# A minibinder interface on a clostridial NERD domain-containing protein

The target is a NERD domain-containing protein from Clostridia, or possibly one domain of it: MISILFLILIFIWFYKKRTSYNPYDISLSHSSYYECAFCREEKCTEEVLRILEPVAGHKRILKNVFLQGEKDGRAGADVVMIHESGIYVIHSANLEGVIAGNPQGRYWKQTFREGWLLACRNYLYNPFLENKKILDVMQWEFRDMPWLPYYSFAVFGNRGVLLTSGWMGENCFSLPVHALSSVVADVFRYNRRFLKEQDIERIYERMKNTLHS

The starting design is a 65-residue minibinder: MSKEEKEKEGMKLFEEHIKLAAKFNKLLDKLKKNPNDYKTFLRMDDTHDRMYEVFKKMVKLVEQA

Co-folded model of the target and the binder:
């Protein structure tokens, strides 16, 4: 007969392997992704690219953008779109369970189940704070165009439920991936002719020359 | 605590955790069907927190000499 205390020890060990308790350590496995199939499943970047390709207006799209920050190294975005309406910085995620949090809070929560016995919680850094890092670098790089509008998008795949959705103030949008095309169309409807084709191509070349994508 | 008392408390904690997990699963399934149900989200979130409190008691129980 196996002691319940021994079974509880095994349960505790398994739980600790599956659950993250340190939302402040960006270097943990969640934020320091291995370049593996498991890590790629937590992004919906390819679906974002597919949805953006037919969007109206002249545009250039960059994937996996990293810019060297002036202060503390690299800042990155999953997708950057340089469009007639401005520059879109897009964080992509495809997380299971329920994603919720204060839009202005430092961390959002992901609550999910593992099997029928475990309820697990991970924390993700607020994607708008993450996007702000690269937005600050871009605004410095393109300071010769202070009129240029920037948009911060957090786009979530269909594996989970997103409770923090819609407009989040100051050109910030949190949305499920299936709503992406309509939101971009709305932004374009009200923000026309900020960039001509020539400007878009020039910004694109400047980004390519200063980044490693 | 005697060995017998630890075993009885361990069983009680594990049974409580199982009951809370069943509740959590029902609430999560309900929320997936209606993602705008903020009341169900709050109940699910609370149920997770209660499961975690039981988990901490399990950790404390097995750490006793």
């Amino acid at each position: 007969m196996i002691s319940i205390l021994f079974l509880i020890l095994i349960f505790i060990w398994f739980y600790k392997k599956r659950t993250s308790y340190n939302p402040y350590d960006i270097s943990l496995s969640h934020s320091s992704y291995y370049e593996c199939a498991f890590c790629r499943e937590e992004k919906c970047t390819e679906e974002v690219l597919r949805i953006l390709e037919p969007v109206a207006g002249h545009k250039r799209i960059l994937k996996n953008v990293f810019l060297q920050g002036e202060k503390d190294g690299r800042a990155g975005a999953d997708v950057v779109m340089i469009h007639e309406s401005g520059i879109y910085v897009i964080h992509s995620a495809n997380l299971e369970g329920v994603i919720a949090g204060n839009p202005q809070g430092r961390y959002w929560k992901q609550t999910f189940r593992e099997g029928w016995l475990l309820a697990c919680r991970n924390y993700l850094y607020n994607p708008f704070l993450e996007n702000k890092k690269i937005l600050d670098v871009m605004q410095w790089e393109f300071r010769d165009m202070p009129w240029l509008p920037y948009y911060s998008f957090a786009v979530f795949g269909n594996r989970g439920v997103l409770l923090t959705s819609g407009w989040m103030g100051e050109n910030c949008f949190s949305l499920p991936v299936h709503a992406l095309s309509s939101v971009v169309a709305d932004v374009f409807r009200y923000n026309r002719r900020f960039l001509k084709e020539q400007d878009i191509e020039r910004i694109y070349e400047r980004m390519k020359n200063t980044l490693h994508s | 605590m005697s060995k017998e008392e630890k075993e009885k408390e361990g069983m009680k904690l594990f049974e409580e955790h199982i009951k809370l997990a069943a509740k959590f699963n029902k609430l999560l399934d309900k929320l997936k069907k209606n993602p705008n149900d903020y009341k169900t989200f709050l109940r699910m979130d609370d149920t997770h927190d209660r499961m975690y409190e039981v988990f901490k008691k399990m950790v404390k129980l097995v750490e006793q000499a």

The site has two main parts. The target's N-terminal helix offers a greasy face built from Ile4, Leu5, Ile8, Leu9, Phe11, Ile12 and Tyr15. A group of strands and loops sets Val98, Ala100, Thr111, Ala119 and Leu163 among the positive charges of Lys109, Arg113 and Arg121. The binder spans both parts with two helices, and each round mutates the running best and is compared with it. All structures and effects on binding described here are computed, not measured.

## The strands and the N-terminal helix

Round 1 introduces L28F and F41I, and the design is expected to bind about as well as the start, which remains the running best. The binder's Leu28 touches only the target's Arg113, whereas phenylalanine also reaches Gly97 and Phe112. Isoleucine at binder position 41 keeps the target's Leu163 but loses Val98 and Ala100. A gain and a loss of packing may cancel.

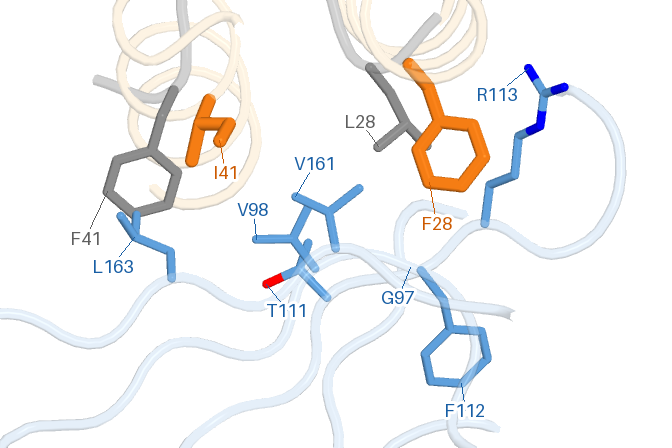
L28F and F41I near the target's Gly97, Val98, Phe112, Arg113 and Leu163, with old side chains in gray, new ones in orange and target residues in blue. In every panel, a dashed line is a polar contact in that particular model; only those that persist from model to model count as bonds in the text.

With E7D, F24D and F55K, round 2 is expected to give a much weaker binder and is discarded. The shorter Asp7 loses the binder's hydrogen bonds to the target's Ser3 and Ile4. Asp24 forms a salt bridge with the target's Arg113 but gives up Thr111, Phe112 and Ala119, while Lys55 leaves the target's Ile12. Putting charges where aromatic rings packed is a plausible cost.

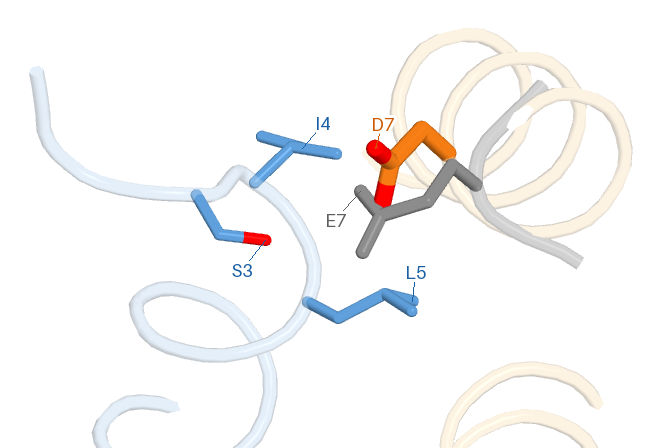
E7D beside the target's Ser3, Ile4 and Leu5.

Round 3 combines K6Y, F24L and M44Q, for which much weaker binding is also expected, so none is kept. The original side chains rest on the target's Leu5, the patch around Thr111 and Ala119, and Val98 with Thr111, respectively. The mutant cannot be placed reliably on the target, leaving no new contacts to interpret.

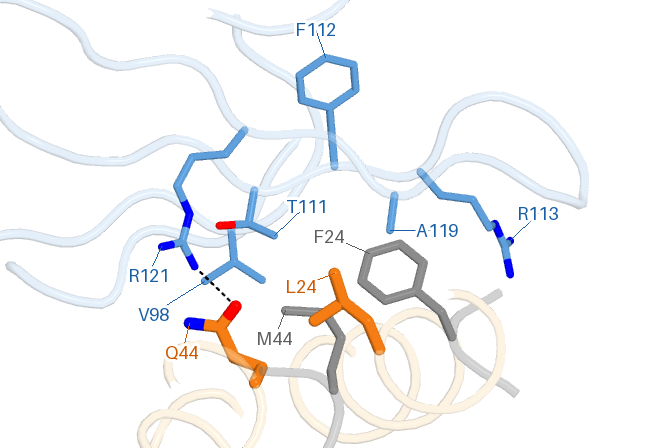
F24L and M44Q near the target's Val98, Thr111, Arg113 and Ala119.

Round 4 pairs L28F with A65L and is expected to yield a stronger binder, which becomes the running best. The binder's Phe28 extends from the target's Arg113 over Gly97, Val98 and Phe112. At the binder's C-terminus, leucine reaches the target's Leu5, where alanine made no lasting contact. Both bury more nonpolar surface, and either could account for the gain.

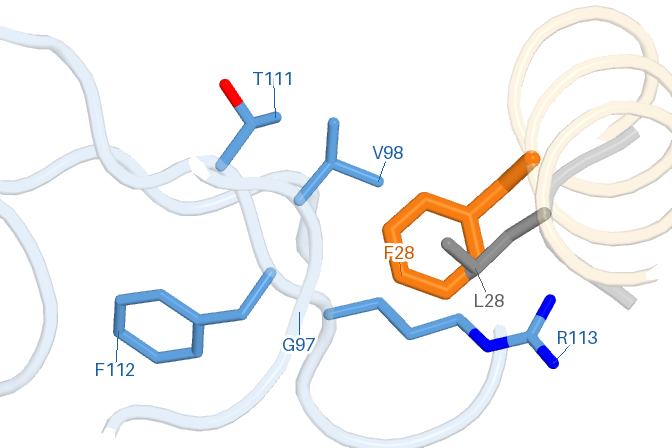
L28F among the target's Gly97, Val98, Phe112 and Arg113.

A stronger binder is again expected in round 5, from K3L, F41Y and F55V, and all three are carried forward. The binder's Tyr41 preserves the ring's packing on the target's Val98, Ala100 and Leu163. Leu3 newly grazes the target's Leu5, while Val55 keeps Tyr15 and trades Ile12 and Lys16 for Phe11. The binder's Tyr52 also gains a hydrogen bond to the target's Asp25. No single change clearly explains the improvement.

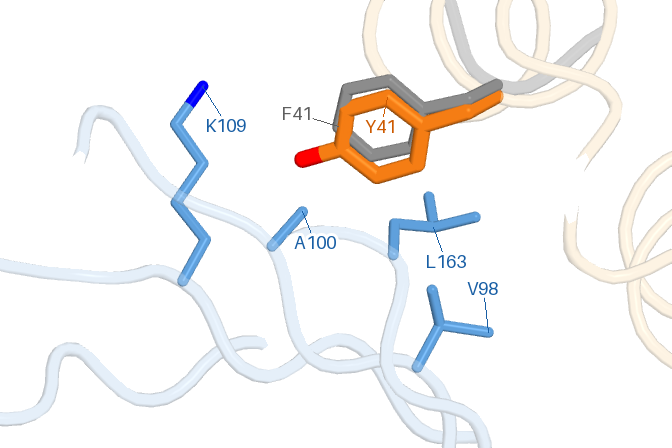
F41Y with the target's Val98, Ala100, Lys109 and Leu163.

Round 6 tries L3F, F14L and Y52E; expected binding is essentially unchanged, and the running best stands. The binder's Phe3 sits more fully on the target's Leu5, but Leu14 loses the old ring's contacts with Ile4 and Phe11. Glu52 exchanges the target's Asp25 and Leu28 for a salt bridge with Arg121. These may be offsetting trades.

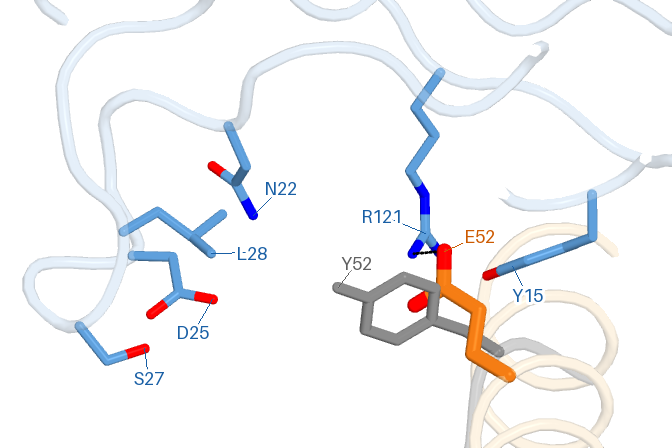
Y52E near the target's Tyr15, Asp25, Leu28 and Arg121.

## Around the target's Val98 and Thr111

Round 7 makes L31V, K32R and K56D. The result is expected to be a stronger binder and takes over as the running best. The binder's Val31 still packs on the target's Val98, and Arg32 brushes Gly97, Val98 and the Arg159 to Val161 loop, where lysine only grazed Val161. Asp56 loses lysine's salt bridge to the target's Asp25. Meanwhile, the binder's Phe28 reaches the target's Thr111, and its Asp45 and His48 gain hydrogen bonds to the target's Arg121 and Ala119, suggesting a closer fit on the strands.

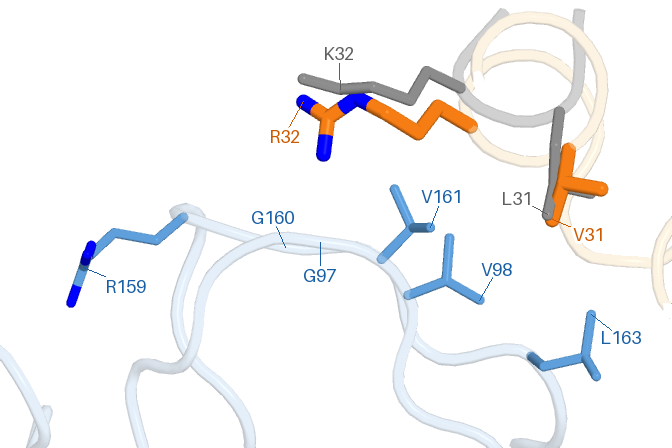
L31V and K32R beside the target's Gly97, Val98 and Arg159 to Val161.

K6E, F24R and V31I, in round 8, are expected to make a much weaker binder and are dropped. The binder's Glu6 only skims the target's Leu5, on which lysine packed, and Ile31 keeps the Val98 contact. Arg24 abandons the target's Thr111 and Ala119 and brings its positive charge close to Arg113. Its new hydrogen bonds to the backbone of the target's Trp116 and Leu118 may not repay that repulsion and lost packing.

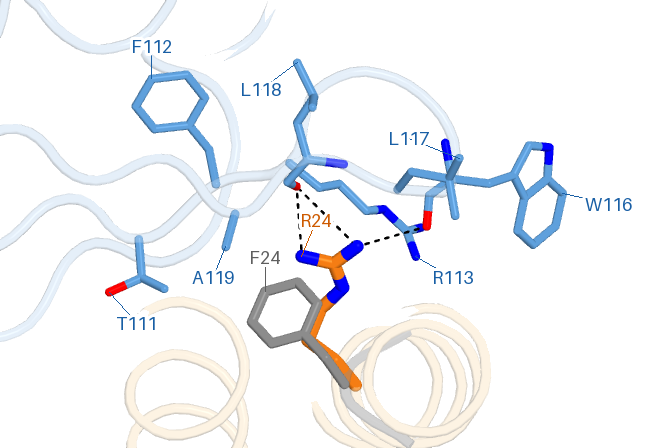
F24R among the target's Thr111, Arg113, Trp116, Leu118 and Ala119.

For F28L, V59I and L65Q in round 9, the expectation is a comparable binder, so the running best is retained. The binder's Leu28 shrinks back to the target's Arg113, and Gln65 leaves Leu5. However, Ile59 adds the target's Lys16 to Ile12, and the binder's Arg32 hydrogen-bonds to the backbone of the target's Gly97 and Arg159. These gains may compensate for undoing the round 4 contacts.

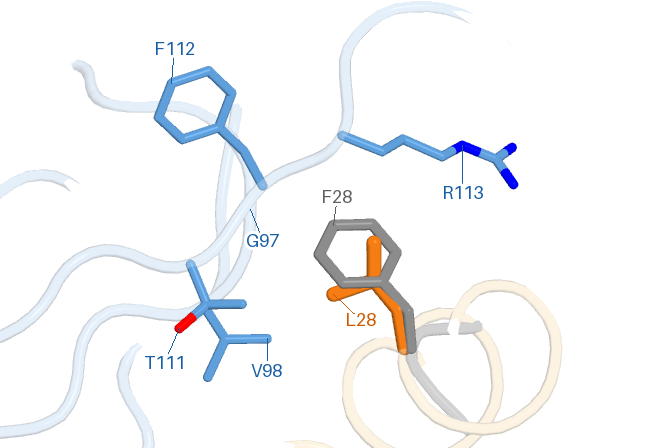
F28L with the target's Gly97, Val98, Thr111, Phe112 and Arg113.

Round 10, with R32K and Y41L, is expected to give a weaker binder and is not adopted. The binder's Lys32 touches only the target's Val161, and Leu41 keeps Ala100 but loses Val98 and Leu163. The salt bridge from the binder's Asp45 to the target's Arg121 also disappears. Like isoleucine earlier, leucine seems unable to span the patch that a flat ring covers.

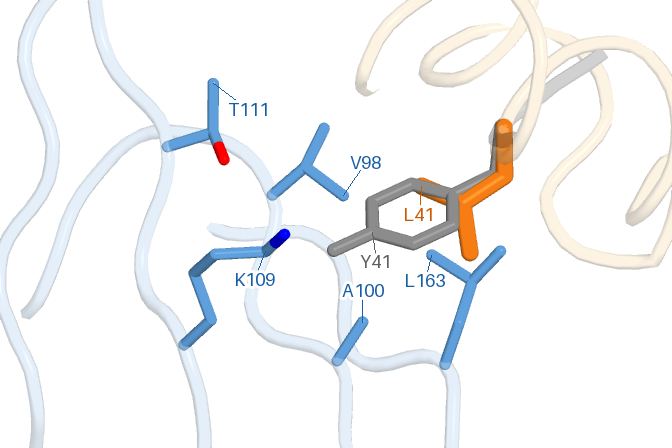
Y41L near the target's Val98, Ala100 and Leu163.

Round 11 brings E7L, R32L and M44V, is expected to leave binding about level, and does not replace the running best. The binder's Leu7 keeps the target's Leu5 but loses Ile4 and the Ser3 hydrogen bond. Leu32 settles on the target's Val161 alone, and Val44 loosens methionine's contact with Thr111. Neither the hydrogen bond nor the arginine appears essential.

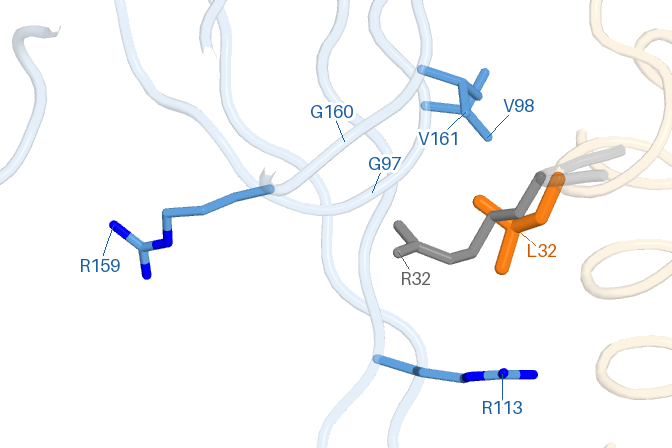
R32L beside the target's Gly97 and Arg159 to Val161.

A much weaker binder is expected from F28V, Y41W and M44E in round 12, and they are set aside. The binder's Val28 retains only a glancing touch on the target's Arg113, and the bulkier Trp41 loses Val98. Glu44 hydrogen-bonds to the target's Thr111 where methionine packed, and the binder's Phe24 slips off that threonine. Together, the mutations probably strip too much nonpolar cover from the strands.

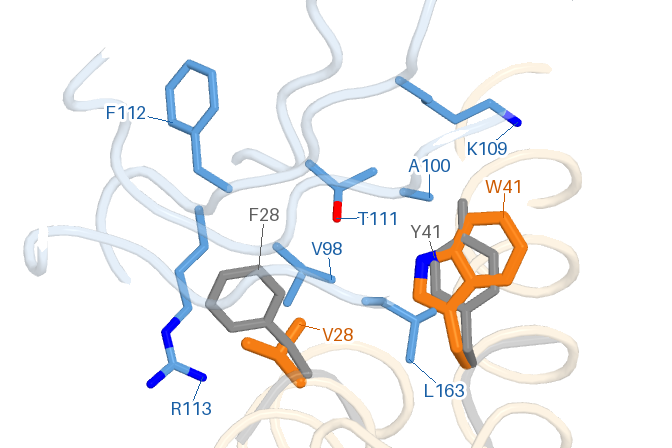
Y41W and F28V near the target's Val98, Ala100, Thr111 and Arg113.

## The target's Trp116 loop and Ala119

Round 13 introduces A21E and V31I; the design is expected to be a weaker binder and is passed over. The binder's Glu21 touches the target's Leu117 as alanine did, but its His17 and Asn25 lose hydrogen bonds to the backbone of the target's Leu117 and Trp116. Ile31 moves from the target's Val98 to Leu163. A larger, charged side chain may crowd this loop, although the isoleucine could also contribute.

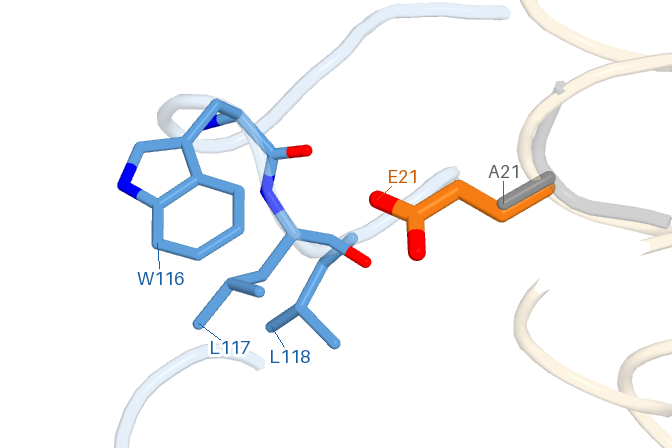
A21E against the target's Trp116, Leu117 and Leu118.

E7L, F24Y and V31G make up round 14, which is expected to bind much more weakly and is rejected. The binder's Leu7 again loses the target's Ser3. Tyr24 keeps the target's Thr111 and Ala119 and adds a hydrogen bond to the Phe112 backbone, so its contacts show no obvious defect. Both Gly31 and the binder's Phe28 lose the target's Val98. Since E7L was tolerated in round 11, suspicion falls on the added hydroxyl or on glycine, which removes packing and tends to destabilize helices.

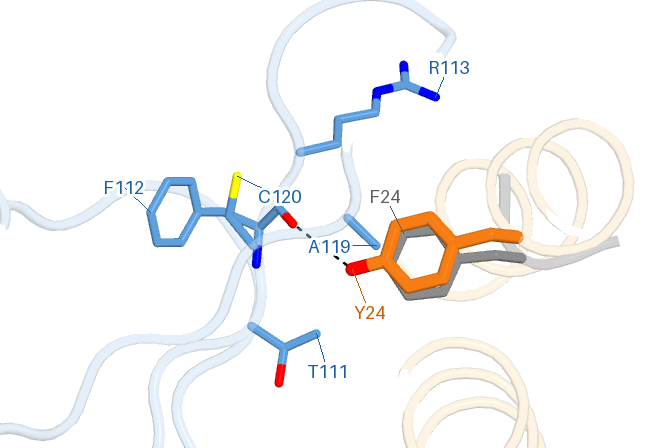
F24Y among the target's Thr111, Phe112, Arg113 and Ala119.

Round 15 applies F24L, M51A and V62A. A much weaker binder is expected, and the running best is kept. The binder's Leu24 loses the target's Thr111 and scarcely reaches Ala119, which Ala51 leaves altogether. Ala62 only brushes the target's Leu9 and Ile12, where valine packed on Ile8 and Leu9. Shrinking these side chains likely leaves gaps in both parts of the site.

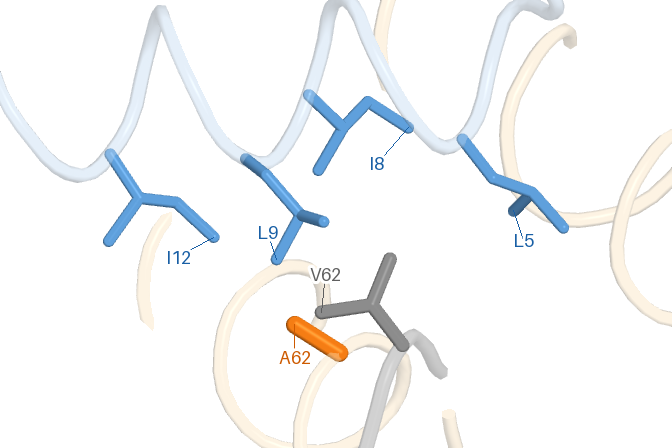
V62A beside the target's Ile8, Leu9 and Ile12.

## The target's Lys109 and Arg121

With Y41F and D49W, round 16 is expected to produce a weaker binder, and neither is kept. The binder's Phe41 matches tyrosine's packing on the target's Val98, Ala100 and Leu163. Trp49, however, replaces a salt bridge to the target's Arg121 with a slight touch. The lost charge pair is the likelier cause, though the missing hydroxyl may matter too.

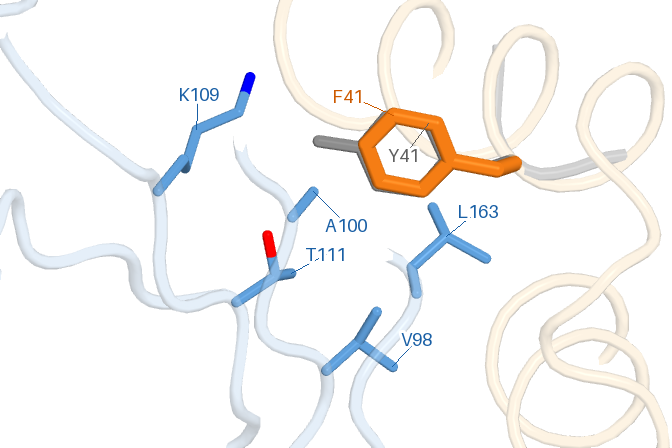
Y41F with the target's Val98, Ala100, Lys109 and Leu163.

Round 17 reverses charges with E7K and D45R, and the design, expected to be a weaker binder, is discarded. The binder's Lys7 still packs on the target's Ile4 and Leu5 but loses the Ser3 hydrogen bond. Arg45 forfeits aspartate's salt bridges to the target's Lys109 and Arg121. Because the Ser3 bond seemed dispensable in round 11, a positive charge facing this basic patch is the more plausible problem.

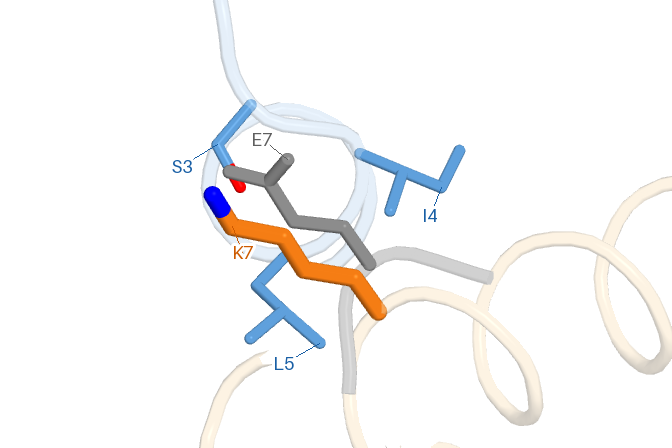
E7K beside the target's Ser3, Ile4 and Leu5.

## The interface as a whole

The best design overall comes from round 7 and carries K3L, L28F, L31V, K32R, F41Y, F55V, K56D and A65L. It has a confidently modelled interface and is expected to be a much stronger binder than the start.

Its sequence is: MSLEEKEKEGMKLFEEHIKLAAKFNKLFDKVRKNPNDYKTYLRMDDTHDRMYEVVDKMVKLVEQL

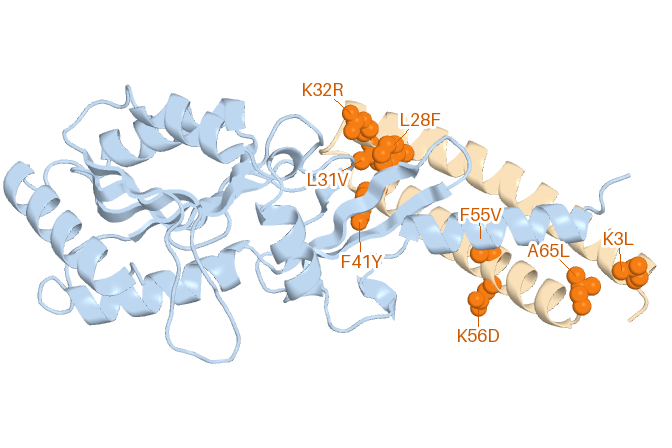
The final complex, with the target in pale blue, the binder in pale orange and side chains that differ from the start as orange spheres.

Because mutations always came in groups, preferences at single positions are inferences. The predictions favor nonpolar cover of the target's strands, with phenylalanine at binder position 24, tyrosine or perhaps phenylalanine at 41, valine at 31 and methionine at 51. Every design that replaces Phe24 is expected to be a much weaker binder. Phenylalanine packs broadly at binder position 28, although leucine can be tolerated.

They also favor the binder's Asp45 and Asp49 opposite the target's Lys109 and Arg121, a small residue at binder position 21, and hydrophobic side chains at 55, 62 and, less strictly, 65 along the target's N-terminal helix. Binder positions 7, 32 and 52 appear more forgiving. The changes to avoid, by these predictions, are placing charges on the nonpolar patches, trimming the side chains that cover them, and removing or reversing the negative charges that face the target's basic patch.